User: The target is an Lrp/AsnC family transcriptional regulator from Thermoprotei, possibly one domain of it.
Target sequence: MEAVLLINCIPGKEDEISQKLRTLPWVKVVYLVYGTYDIVVVIDVPTRDDLRTLVTKHIRGINGILSTTTLLVYERYEGLSV
Starting nanobody: EVQLVESGGGLVRAGGSLRLSCAASLRSFSLEILTMGWFRQDPGKEREFVAAISFDLPGTSYPDSVKGRFTISKDNARNAVYLQMNNLKPEDTAVYYCAVLVYNERTELNEYYWGQGTQVTVSS

Structure prediction before any mutation:
Amino acid sequence: MEAVLLINCIPGKEDEISQKLRTLPWVKVVYLVYGTYDIVVVIDVPTRDDLRTLVTKHIRGINGILSTTTLLVYERYEGLSV
Amino acid sequence: EVQLVESGGGLVRAGGSLRLSCAASLRSFSLEILTMGWFRQDPGKEREFVAAISFDLPGTSYPDSVKGRFTISKDNARNAVYLQMNNLKPEDTAVYYCAVLVYNERTELNEYYWGQGTQVTVSS
Repeated sequence: MEAVLLINCIPGKEDEISQKLRTLPWVKVVYLVYGTYDIVVVIDVPTRDDLRTLVTKHIRGINGILSTTTLLVYERYEGLSV
Repeated sequence: EVQLVESGGGLVRAGGSLRLSCAASLRSFSLEILTMGWFRQDPGKEREFVAAISFDLPGTSYPDSVKGRFTISKDNARNAVYLQMNNLKPEDTAVYYCAVLVYNERTELNEYYWGQGTQVTVSS
């Protein structure tokens, strides 16, 4: 199952947190973004229980994260442009 | 609080084998083990990652310097990990520190705890 995590963190900790996130299982990509959120993470995980464990303990346990918002993906379309 | 009990080091000839053990005692119900493993250190140098195994997710991790020679395993019931070190080389000589990464439910943060270290000496 695929999920998108929207993360806010302590200003200046974005790179440190992103490097930790990159090492986690099932993390496909970590984006540092401008705007309302600081970091966006794409996750593809086998089960809902695995997603809960990854998010609540491994991700939210990282020092400097202020909030996370989980968006469960119900459908994904690939772009057709080359 | 976490206490680590390490054992299994010693002196061995090049090409030989050793097995390290590390058991964690959790002093609080608020703590949950995420990962256990080993780092090693020569005097005057930074600690080098050696092996890790996850307790609540899949996966083991090794650097290229030990891959294929070292194998980490776990016993979830005992909160213990074991490092089988085969085909040892003189450059594997170091103090080996057990490490545990825990999630603290009370603080909602990850915490590292370290053992006192176990000397491994590989003679040529």
The structures here are computer predictions, and each outcome is judged from the predicted binding interface, not measured. Numbering runs straight along each chain. The first round makes two mutations in the binder's CDR3, Y103W and N110K. What do the old residues touch, and what happens?

Expert: The starting design has no pose the prediction can stand behind, so no contacts can be assigned to Y103 or N110. With W103 and K110 together, it is a poorer predicted binder, and the start remains the working design. The pose is still unreliable. Y103W keeps an aromatic ring, while N110K adds a positive charge, which may be unwelcome on a target with many lysines and arginines. The pair is not separated, so that is only a guess.

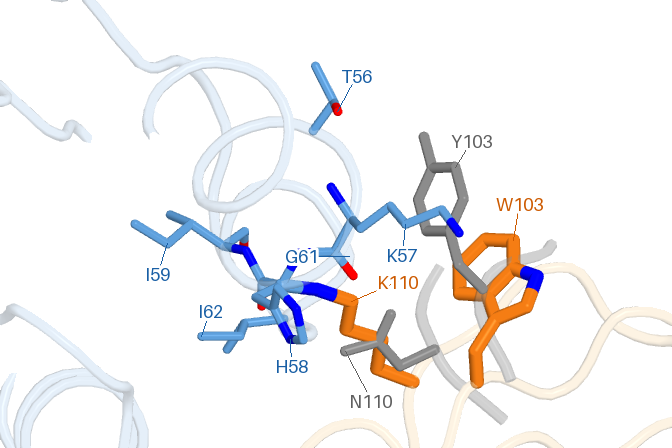
Close-up of Y103W and N110K, with the old side chains gray, the new ones orange and target residues including K57, H58 and G61 blue. In every panel, a dashed line is a polar contact in that particular model; the text goes by what most predictions agree on, which may be fewer bonds.

User: Next come three mutations at once: F29S in CDR1, with N110T and E111D in CDR3.

Expert: None of the three old residues has a dependable contact to lose. The triple mutant is a poorer predicted binder and is dropped. It removes an aromatic ring, trades one polar side chain for another and shortens an acid, but without a trustworthy pose nothing shows which change matters.

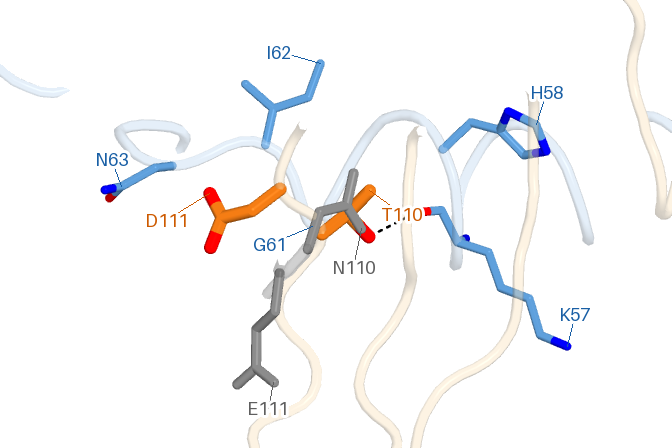
Close-up of N110T and E111D, with target residues K57, H58, G61, I62 and N63.

User: What about D56T alone, in CDR2?

Expert: D56 has no reliable contacts to report yet. As T56, the design is a poorer predicted binder, so D56 stays. Threonine is still polar but carries no negative charge, and losing that charge may be what hurts. The prediction gives no settled contacts to test the idea.

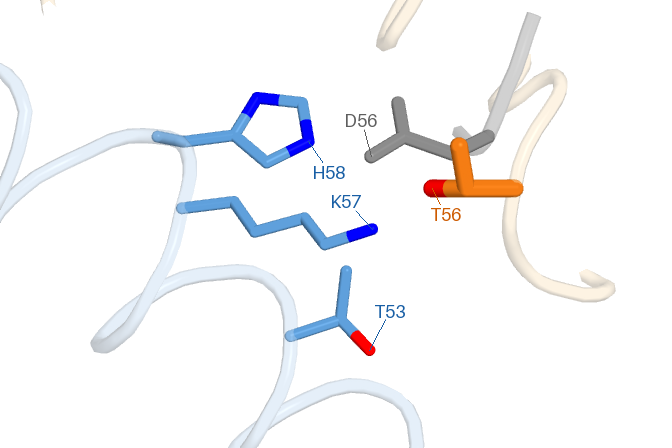
Close-up of D56T, with target residues T53, K57 and H58.

User: Then T35F, a single mutation in CDR1 that swaps a small polar side chain for a large aromatic one.

Expert: T35 also lacks a contact that can be trusted. F35 makes a poorer predicted binder, and the working design is unchanged. A bulky ring helps only where it has a surface to pack against, and perhaps it finds none here. The pose is too uncertain to show it.

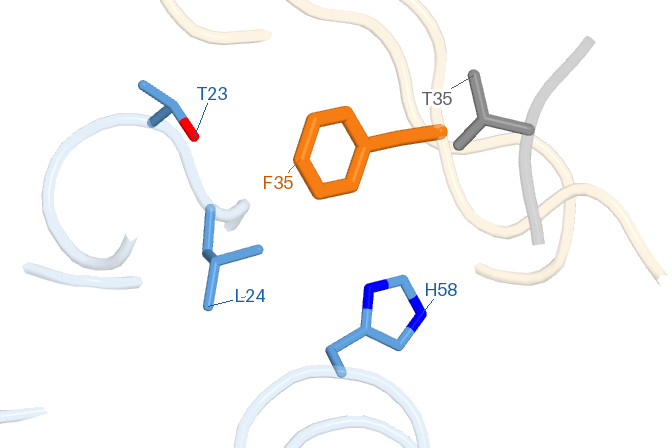
Close-up of T35F, with target residues T23, L24 and H58.

User: N110S is tried by itself. Does the smaller polar residue suit this CDR3 position?

Expert: Again, N110 has no firm contacts beforehand. S110 alone gives a poorer predicted binder, so N110 is kept. The interface remains unresolved, and the contacts offer no explanation.

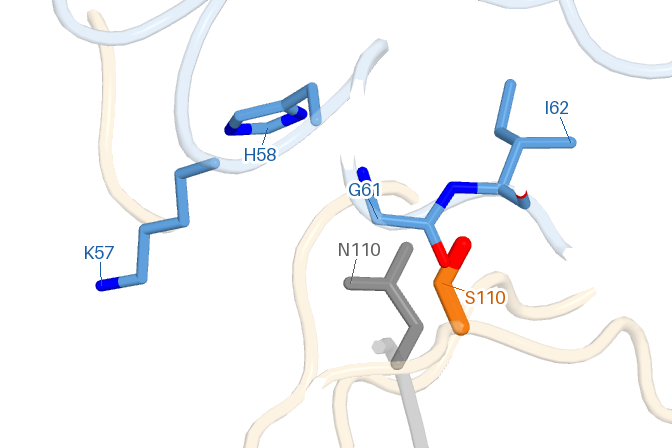
Close-up of N110S, with target residues K57, H58, G61 and I62.

User: Now N110S is paired with G59A, which adds a single methyl group in CDR2.

Expert: Neither G59 nor N110 starts with a dependable contact. Together, A59 and S110 make a better predicted binder, and this becomes the working design. The prediction now settles on a pose. A59 rests against the target's P25 and W26. S110 sits against G61, with one hydrogen bond between the two backbones and another from its side chain to the G61 backbone. Since N110S alone does worse, the gain seems to need A59, whose methyl group may add a little nonpolar contact. Whether A59 would be enough alone is untested.

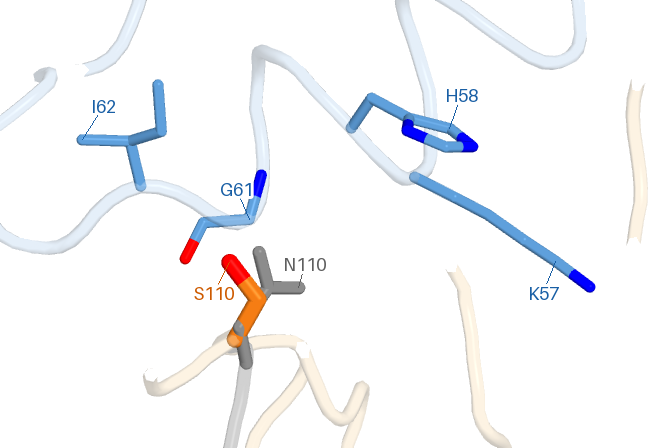
Close-up of N110S, with target residues K57, H58, G61 and I62.

User: With that design as the base, T35F is tried again.

Expert: T35 now has only a light contact with the target's H58. F35 is once more a poorer predicted binder, and T35 is retained. The confident pose is lost as well. The larger ring may not fit these surroundings, though no reliable contacts remain to confirm it.

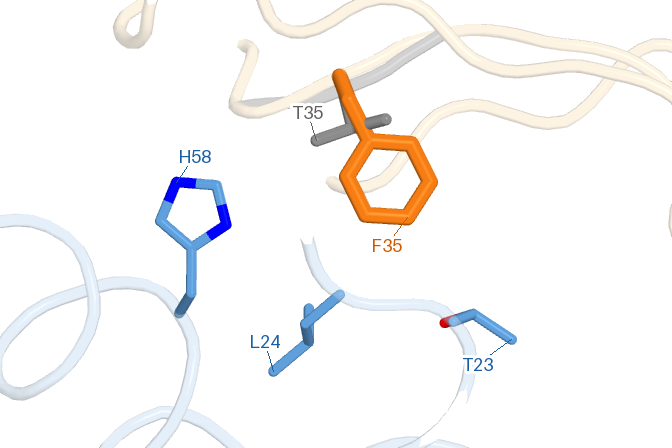
Close-up of T35F, with target residues T23, L24 and H58.

User: P58N is next, replacing a rigid nonpolar residue in CDR2 with a polar one.

Expert: P58 lies against W26 and D50 of the target. Despite that, N58 gives a better predicted binder and is carried forward. N58 itself holds no steady contact. Elsewhere, the binder's F49 gains packing on T23 and the S61 side chain gains a hydrogen bond to the T23 backbone, while L57 loses D50 and S110 loses its packing on G61. Relief from proline's rigidity may let the loop settle, but the mixed contacts do not prove it.

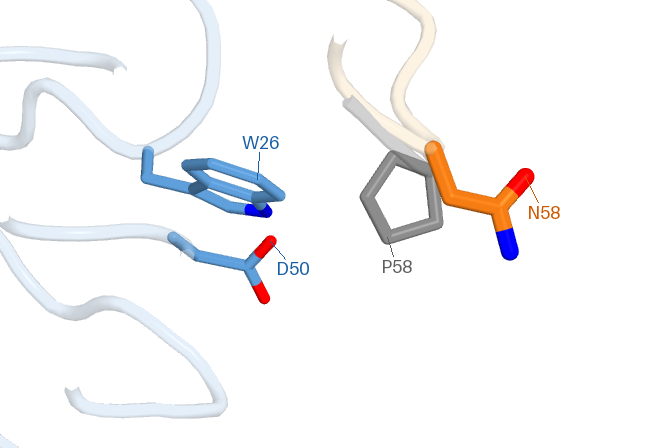
Close-up of P58N, with target residues W26 and D50.

User: Three mutations follow: D56E and L57E in CDR2, and Y112F in CDR3.

Expert: D56 hydrogen-bonds to H58 and packs against it. L57 nestles among W26, T53, L54 and H58, while Y112 only grazes T23. The triple mutant is a much poorer predicted binder, and all three old residues stay. No reliable pose survives. L57E puts a charge where a greasy side chain had been packing, a likely source of trouble, but the three changes are not tested apart.

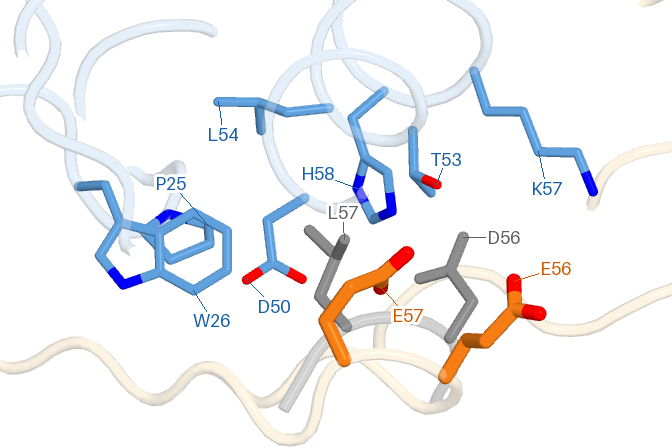
Close-up of D56E and L57E, the variant laid onto the earlier design's pose, with target residues including W26, D50, T53 and H58.

User: Another triple: L34T in CDR1, with L57S and S61M in CDR2.

Expert: L34 packs on K57 and H58, L57 on W26, T53, L54 and H58, and the S61 side chain hydrogen-bonds to the T23 backbone. The new combination is a poorer predicted binder and is set aside. The pose shifts. T34 touches T53 and hydrogen-bonds to H58, S57 hydrogen-bonds to D50, and M61 packs on P25 and W26. The binder's E46 also gains a salt bridge with R22, but D56 loses H58. New polar contacts may not repay the lost nonpolar packing and the D56 interaction, though no single mutation can be blamed.

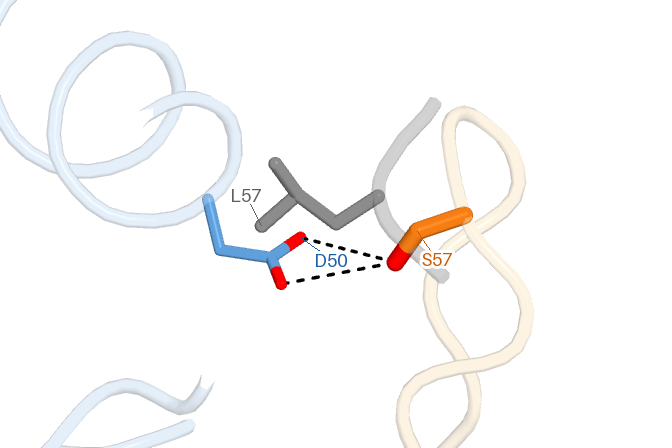
Close-up of L57S, the old binder laid onto the new pose, with target residue D50.

User: Two neighbors in CDR2 change together: T60Y and S61T.

Expert: T60 makes slight contact with P25, and the S61 side chain hydrogen-bonds to the T23 backbone. With Y60 and T61, the design is a poorer predicted binder, so neither is kept. T61 preserves the hydrogen bond, while Y60 finds no lasting contact despite its size. These small differences do not really explain the drop.

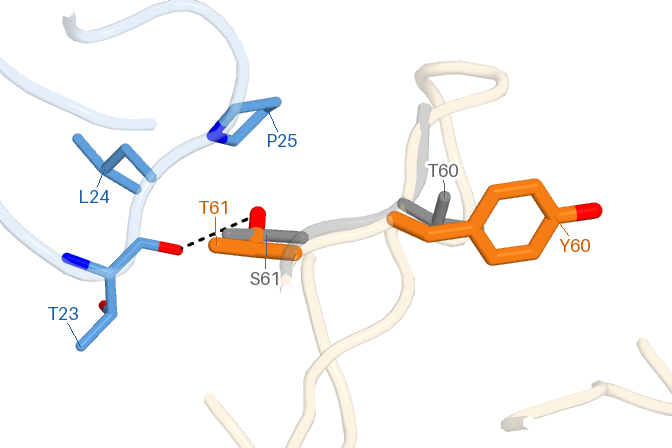
Close-up of T60Y and S61T, with target residues T23, L24 and P25.

User: What follows from E32D and T35H in CDR1 together with D56Y in CDR2?

Expert: E32 forms a salt bridge with K57, T35 lightly meets H58, and D56 both hydrogen-bonds to H58 and packs on it. The trio is a much poorer predicted binder, and the working design stands. The confident pose disappears. D56Y removes a negative charge beside H58, a plausible cost, but E32D and T35H change at the same time.

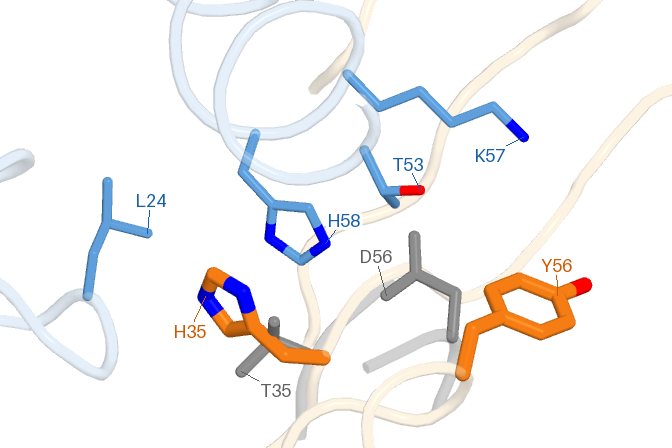
Close-up of T35H and D56Y, the variant laid onto the earlier design's pose, with target residues L24, T53, K57 and H58.

User: T35F returns, this time with L101Y and R106S, both in CDR3.

Expert: T35 has its faint contact with H58, while L101 and R106 have no steady target contact. This combination is a much better predicted binder and becomes the working design. F35 now packs on L24, P25, W26 and H58. Y101 packs on K20, L24 and H58, and its side chain hydrogen-bonds to the H58 backbone. S106 still touches nothing steadily. The pose shifts too: F49 moves from T23 to P25, A52 reaches P25 and S54 reaches W26, while A59 loses P25 and S61 loses its T23 bond. T35F does worse alone in both earlier rounds, so its new partners seem to matter. Two aromatic residues sharing this patch is a reasonable explanation, but R106S is not separated from L101Y.

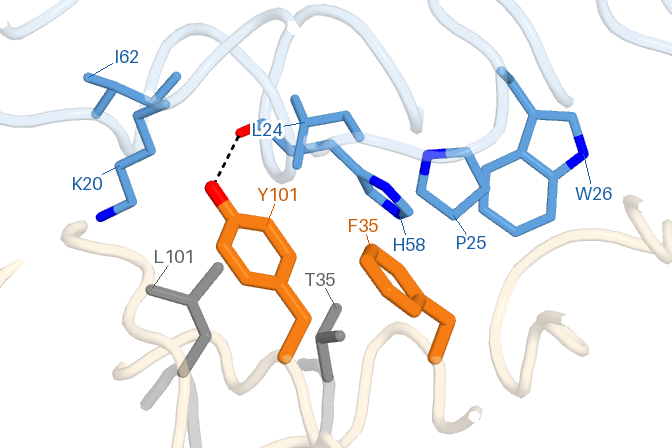
Close-up of T35F and L101Y, with target residues K20, L24, P25, W26, H58 and I62.

User: Next are I53R and D56Y in CDR2, with L109A in CDR3.

Expert: I53 just reaches W26. D56 packs on T53 and H58 and hydrogen-bonds to H58, and L109 packs on N63. The triple mutant is a much poorer predicted binder, so it goes no further. The pose is no longer reliable. Losing the acid at D56 may again be costly, but the added arginine and the trimmed leucine could contribute.

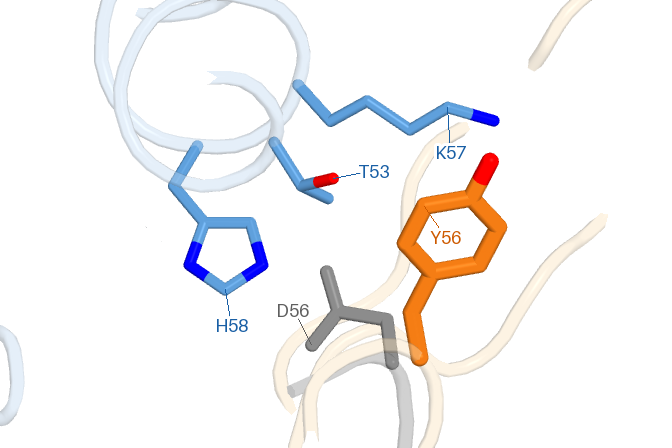
Close-up of D56Y, with target residues T53, K57 and H58.

User: D56I tests that CDR2 position alone.

Expert: D56 has the same packing on T53 and H58 and the same hydrogen bond to H58. I56 alone makes a much poorer predicted binder, and D56 remains. The confident pose vanishes. Isoleucine has neither the negative charge nor a polar group to hydrogen-bond with H58, which probably explains the loss.

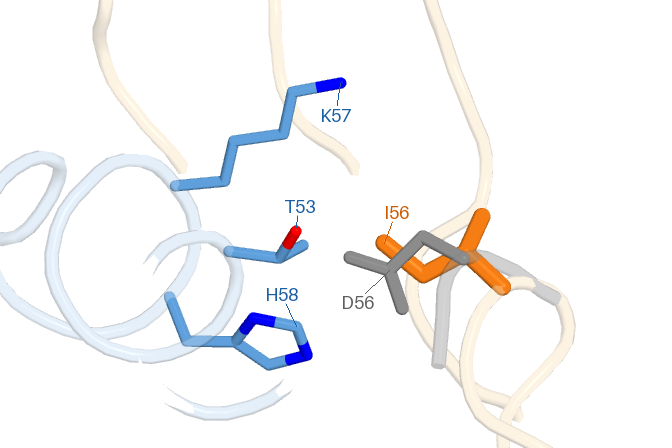
Close-up of D56I, with target residues T53, K57 and H58.

User: And F29S in CDR1 with N58H in CDR2?

Expert: F29 has no steady target contact, and N58 only brushes P46 and D50. The pair is a better predicted binder and is carried forward. S29 still makes no steady contact, and H58 of the binder touches P46 and D50 as lightly as N58 did. The contacts do not explain the gain, nor show which mutation supplies it.

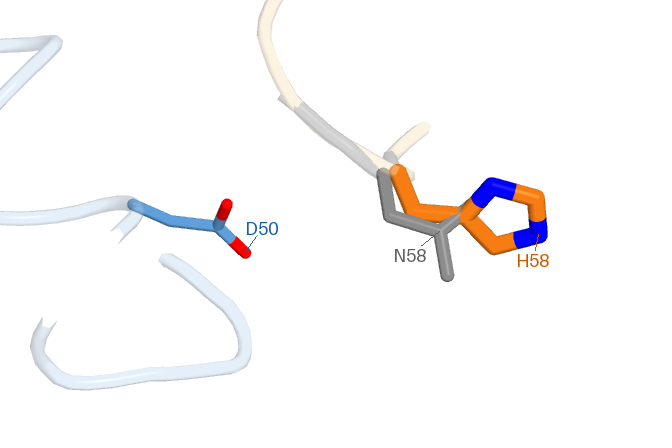
Close-up of N58H, with target residue D50.

User: Which design is best overall, and how does it compare with the start?

Expert: It is this last working design, a much better predicted binder than the start, with a confident predicted interface. It carries F29S, T35F, P58H, G59A, L101Y, R106S and N110S.
Final design: EVQLVESGGGLVRAGGSLRLSCAASLRSSSLEILFMGWFRQDPGKEREFVAAISFDLHATSYPDSVKGRFTISKDNARNAVYLQMNNLKPEDTAVYYCAVYVYNESTELSEYYWGQGTQVTVSS

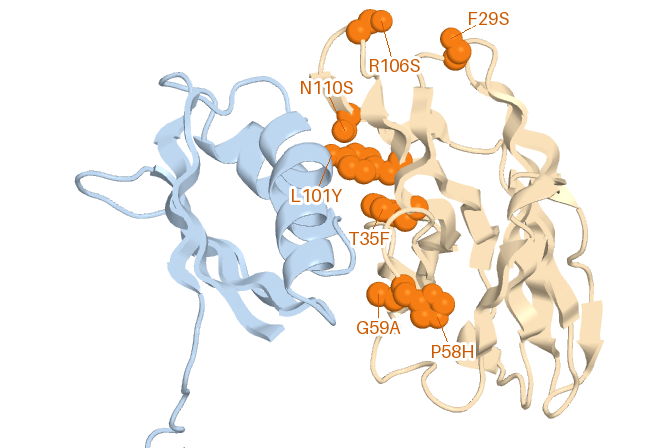
The whole final complex, with the target pale blue, the binder pale orange and the side chains that differ from the start shown as orange spheres.

User: What does this target want from a binder?

Expert: The predictions favor an acid at position 56, facing H58 and T53. Every replacement tried there does worse, and D56I shows the loss on its own. At 57, a nonpolar leucine suits W26, D50 and T53; designs with glutamate or serine there do worse, though always alongside other changes.

Aromatic side chains at 35 and 101 cover L24, P25, W26 and H58, with Y101 also reaching K20. They are best treated as a set, since F35 fails without its partners. Near G61, a small polar S110 works with A59 but not alone in the start.

Charge matching also looks useful: E32 pairs with K57, E46 with R22 and E111 with K20. S61 now hydrogen-bonds to the P25 backbone, and Y112 bonds to T23. At 58, proline gives way to asparagine and then histidine, but the contacts leave the reason open.

What to avoid, then, is losing the acid at 56, putting charge or small polar groups at 57, or adding a bulky ring without a surface ready to receive it.